Q: The target is the peptidase C23 domain of the Potato virus M RNA replication polyprotein.

Target sequence: LRNGCVIESVAQALGTRNADILAVVEERCCEEVVESVQAGLGLNLHHVEIVLQCFDIVGHCNLGDKEITLNAGGKMPFCFDISDEHMSFCG

Starting binder: HQQRQQMAERFQRLKEILSKMDPETAEREQKKMTKKIIKRWQKQGMNPAYIPIFDLLATAFVKRLKREKKKALNQ

A: All structures and binding changes here are computed predictions, not measurements.

Q: Binder F11 and K15 both rest against target D20, and K15 forms a salt bridge with it while lying near target R17. Would F11→R with K15→Q be expected to raise or lower binding?

A: Lower it, most likely, and by a lot. No reliable bound arrangement emerges, so the start remains the running best. Losing both an aromatic contact and a charge pair may be the cause.

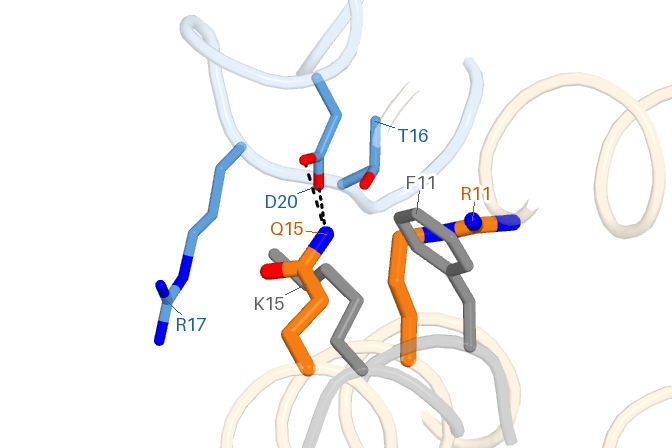
Binder F11→R and K15→Q near target T16, R17 and D20, with old side chains gray, new ones orange and target residues blue. Only one of the repeated predictions is pictured each time, with dashes for its possible hydrogen bonds; the text counts only contacts that most of the models share.

Q: Binder Y50 touches target M76, and binder L57 touches target D20. Which way do Y50→F and L57→M shift affinity?

A: Slightly downward, in the prediction, so neither is kept. F50 still meets target M76, while M57 lies against target T16 and V24. Among other shifts, binder R64 loses its hydrogen bond to the target A19 backbone, which may contribute.

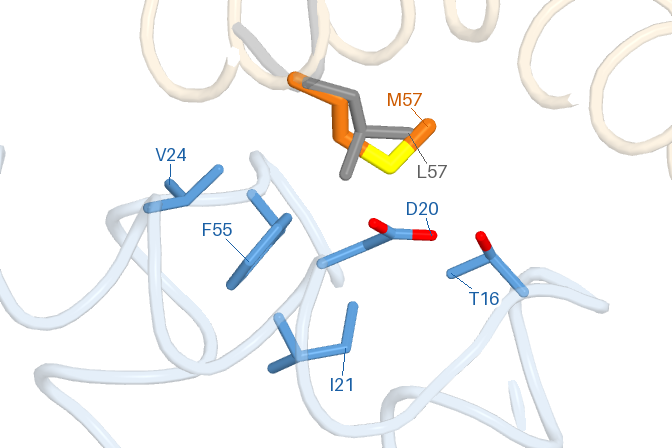
Binder L57→M among target T16, D20, I21, V24 and F55.

Q: Binder R4 sits against target A13, L14 and G15, and binder L56 against target V24 and R28. Are R4→M and L56→R worth making?

A: Not for binding; little change is expected, and the start stays. M4 touches target A13, L14, F78 and F89. R56 hydrogen-bonds to the target C54 backbone but lies against positively charged target R28, so gains and costs may cancel.

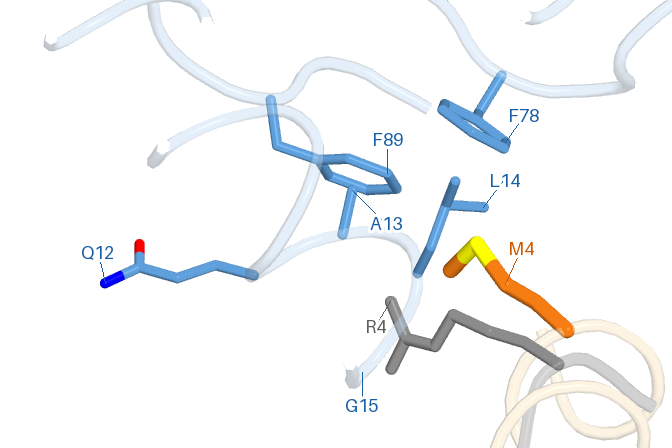
Binder R4→M near target A13, L14, G15, F78 and F89.

Q: Binder L56 and L57 together cover target D20, V24 and R28. How do L56→Q and L57→R change binding?

A: They are predicted to erode it severely, and both are dropped. The binder has no dependable placement, plausibly because polar side chains suit the surface around target V24 poorly compared with two leucines.

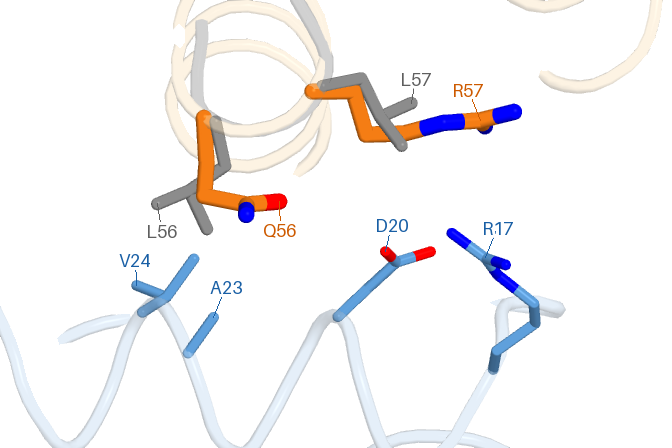
Binder L56→Q and L57→R near target R17, D20, A23 and V24, with the old binder laid onto the new pose.

Q: Binder M7 contacts target L14, and binder F11 contacts target D20. Relative to the running best, would M7→V with F11→S raise or lower binding?

A: Most likely lower it sharply, so the start stands. The modelled complex is too uncertain to read contacts from. Both side chains shrink, which may strip packing from the first helix. Both designs replacing F11 fare badly, though neither changes it alone.

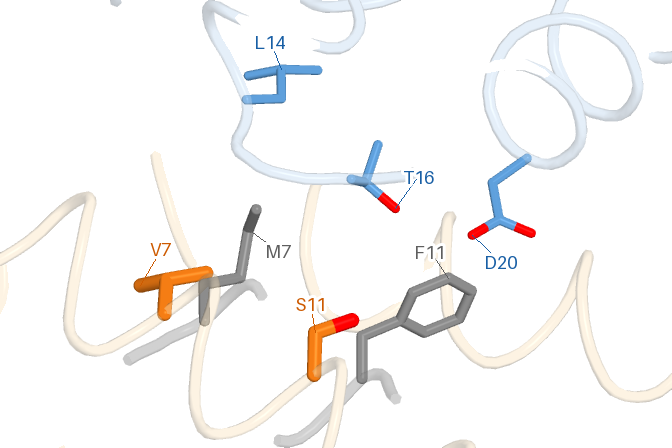
Binder M7→V and F11→S near target L14, T16 and D20.

Q: Binder A8 touches target G15, and binder L56 touches target V24 and R28. In which direction do A8→S and L56→W move affinity?

A: Upward; a large rise is predicted, and this design becomes the running best. S8 stays against target G15 and adds a hydrogen bond to its backbone. W56 spreads across target R28, F55 and D56. A broad aromatic ring plausibly suits arginine and phenylalanine neighbors, though either replacement could supply the gain.

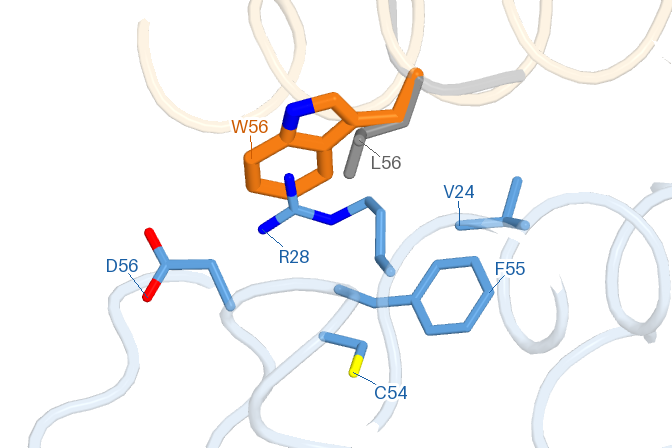
Binder L56→W near target V24, R28, C54, F55 and D56.

Q: Binder S8 and W56 make those contacts, while binder N47, in a loop, only grazes target M76. Is it worth combining S8→A, N47→M and W56→E?

A: Probably not; binding is predicted to fall steeply, and none is kept. No trustworthy complex results. The serine hydroxyl and the large ring both go, and glutamate might be repelled by target D56.

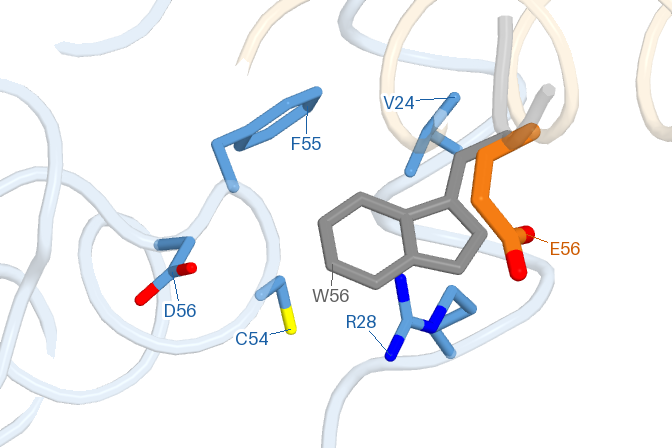
Binder W56→E near target R28, F55 and D56.

Q: Binder R4 now touches target L14 and hydrogen-bonds to the backbone of target Q12 and A13. The binder's own Q12 hydrogen-bonds to target T16, and its N74 has no lasting contact. What do R4→M, Q12→E and N74→L do to binding?

A: They leave predicted binding about as it is, so the running best holds. M4 keeps only the contact with target L14, and L74 stays unengaged. E12 forms a salt bridge with target R17 but sits near negative target D20. The new charge pair may offset the lost hydrogen bonds.

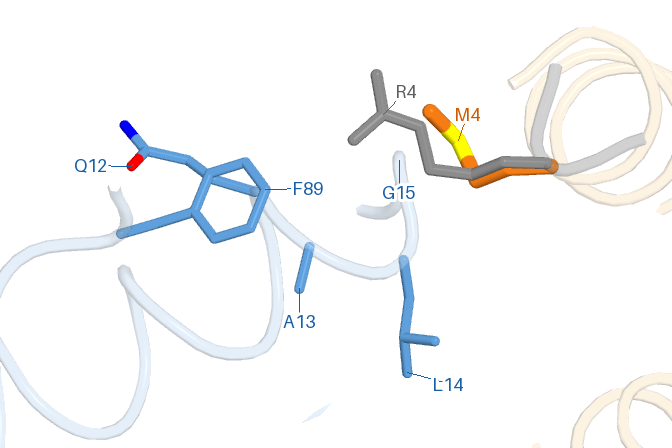
Binder R4→M near target Q12, A13, L14, G15 and F89.

Q: Binder Q12 still bonds to target T16, and binder K36, in the second helix, has no consistent target partner. Should Q12→E with K36→E raise or lower binding?

A: Raise it, most likely, making this the running best. E12 again pairs with target R17 despite nearby D20, and binder R4 gains contact with target G15 and F89. E36 remains unengaged, so the salt bridge is the likelier explanation, although it is not isolated.

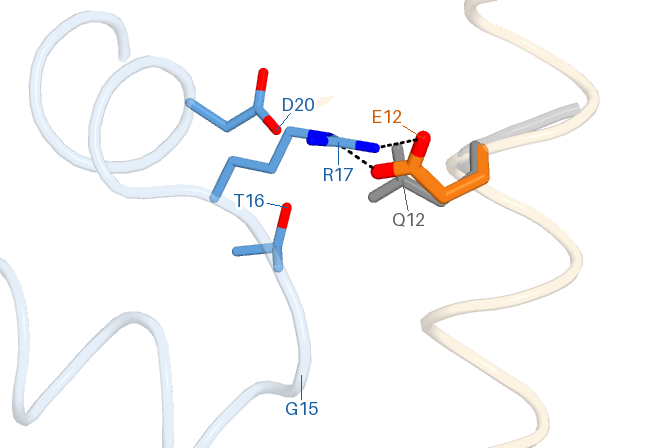
Binder Q12→E near target G15, T16, R17 and D20.

Q: Binder R4 now lies against target A13, L14, G15 and F89, bonding to the A13 backbone. Binder K39 has no stable contact. Which way does affinity go with R4→M and K39→E?

A: Downward; predicted affinity drops, and neither is kept. M4 reaches only target L14, and E39 finds no partner. The loss could reflect arginine's missing contacts or the charge reversal at position 39.

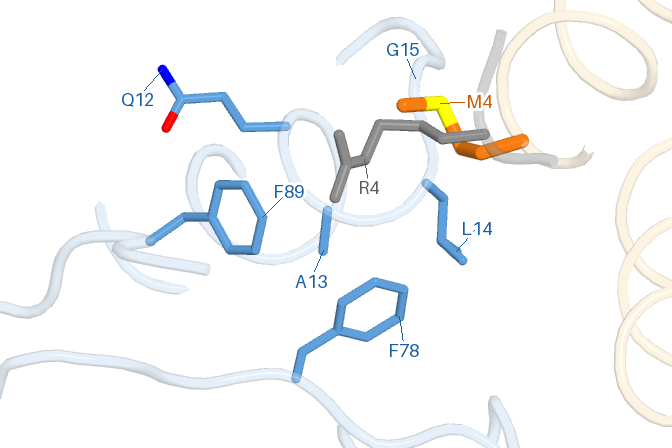
Binder R4→M beside target A13, L14, G15 and F89.

Q: Binder N47 brushes target M76, and binder R67 forms salt bridges with target E26 and E27. Are N47→V and R67→N worthwhile?

A: Probably not; weaker binding is predicted, so the running best stays. V47 still only skims target M76, and N67 loses hold of the target. Giving up a positive charge beside two glutamates is the likely cost. Binder S8 also loses its contacts with target G15.

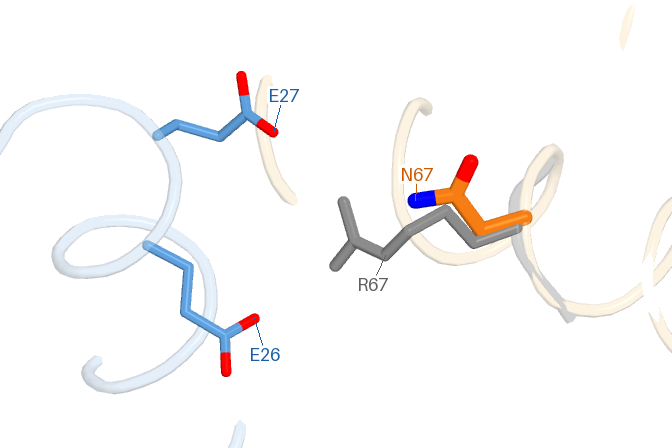
Binder R67→N near target E26 and E27.

Q: Binder R4 retains its contacts around target L14, and binder S19 has no regular partner. How do R4→M and S19→E affect binding?

A: They erode it in the prediction and are set aside. M4 touches just target L14, E19 makes no lasting contact, and binder M7 loses target L14. Thinner packing there may contribute, but an effect of E19 cannot be excluded.

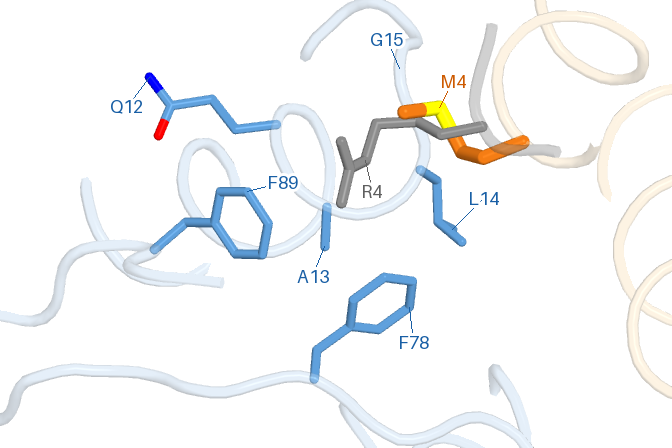
Binder R4→M with target A13, L14, G15 and F89.

Q: Binder E36 has no stable contact, while binder W56 covers target R28, C54, F55 and D56. Would E36→K with W56→L be expected to raise or lower binding?

A: Lower it greatly, most likely, so E36 and W56 stay. L56 returns to target V24 and R28, leaving C54, F55 and D56 uncovered. The fall comes with binder S8 still present, which suggests that the tryptophan matters, though position 36 changes too.

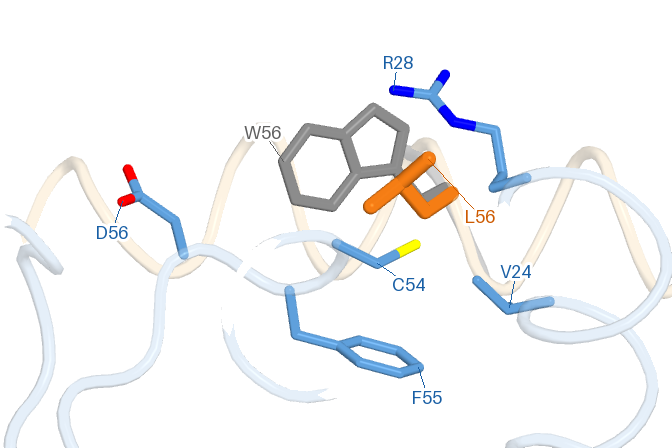
Binder W56→L near target V24, R28, C54, F55 and D56.

Q: Binder H1 and R13 have no persistent contacts, and binder R4 still meets target A13, L14, G15 and F89. In which direction do H1→S, R4→M and R13→K shift affinity?

A: Upward; predicted affinity rises, and all three enter the running best. S1 and K13 stay unengaged, M4 touches only target L14, and binder M7 loses that same partner. The contacts do not explain the gain. Other designs with R4→M come out level or worse, so methionine cannot be given the credit.

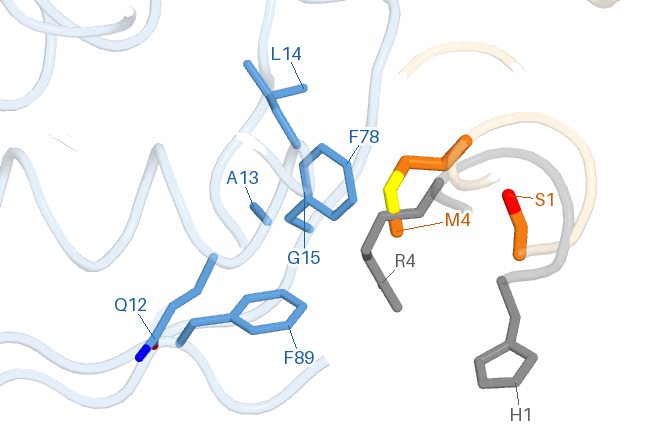
Binder R4→M and H1→S with target A13, L14, G15 and F89.

Q: Which design is best overall?

A: That last one, which has a confidently modelled interface and is predicted to bind far better than the start. It carries H1→S, R4→M, A8→S, Q12→E, R13→K, K36→E and L56→W.

Final binder: SQQMQQMSERFEKLKEILSKMDPETAEREQKKMTKEIIKRWQKQGMNPAYIPIFDWLATAFVKRLKREKKKALNQ

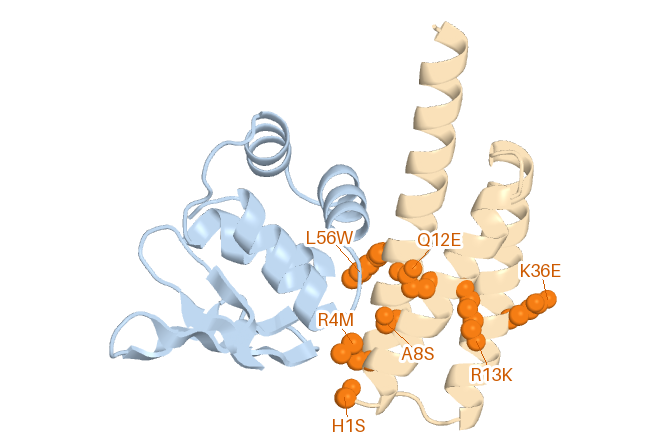
The whole final complex, with the target pale blue, the binder pale orange and side chains that differ from the start as orange spheres.

Q: What does this target want from a binder?

A: The predictions favor nonpolar packing flanked by matched charges, supplied by the binder's first and third helices. Because replacements come in groups, each preference is an inference.

On the third helix, they favor a large aromatic at binder 56, with tryptophan spanning target R28, F55 and D56. Binder I53, L57 and A60 provide nonpolar cover for target L14, M76, V24 and A23. Positive side chains at binder 63, 64 and 67 meet the acidic target residues D20, E26 and E27.

On the first helix, they favor a small hydrogen-bond donor at binder 8 for the target G15 backbone, and glutamate at binder 12 for target R17. Binder F11 and K15 supply a ring and a positive charge against target D20. Binder position 4 shows no consistent preference between arginine and methionine.

The predictions argue against trading binder W56 for leucine or glutamate, making 56 and 57 both polar, replacing F11 with a polar residue, or removing the positive charge at 67.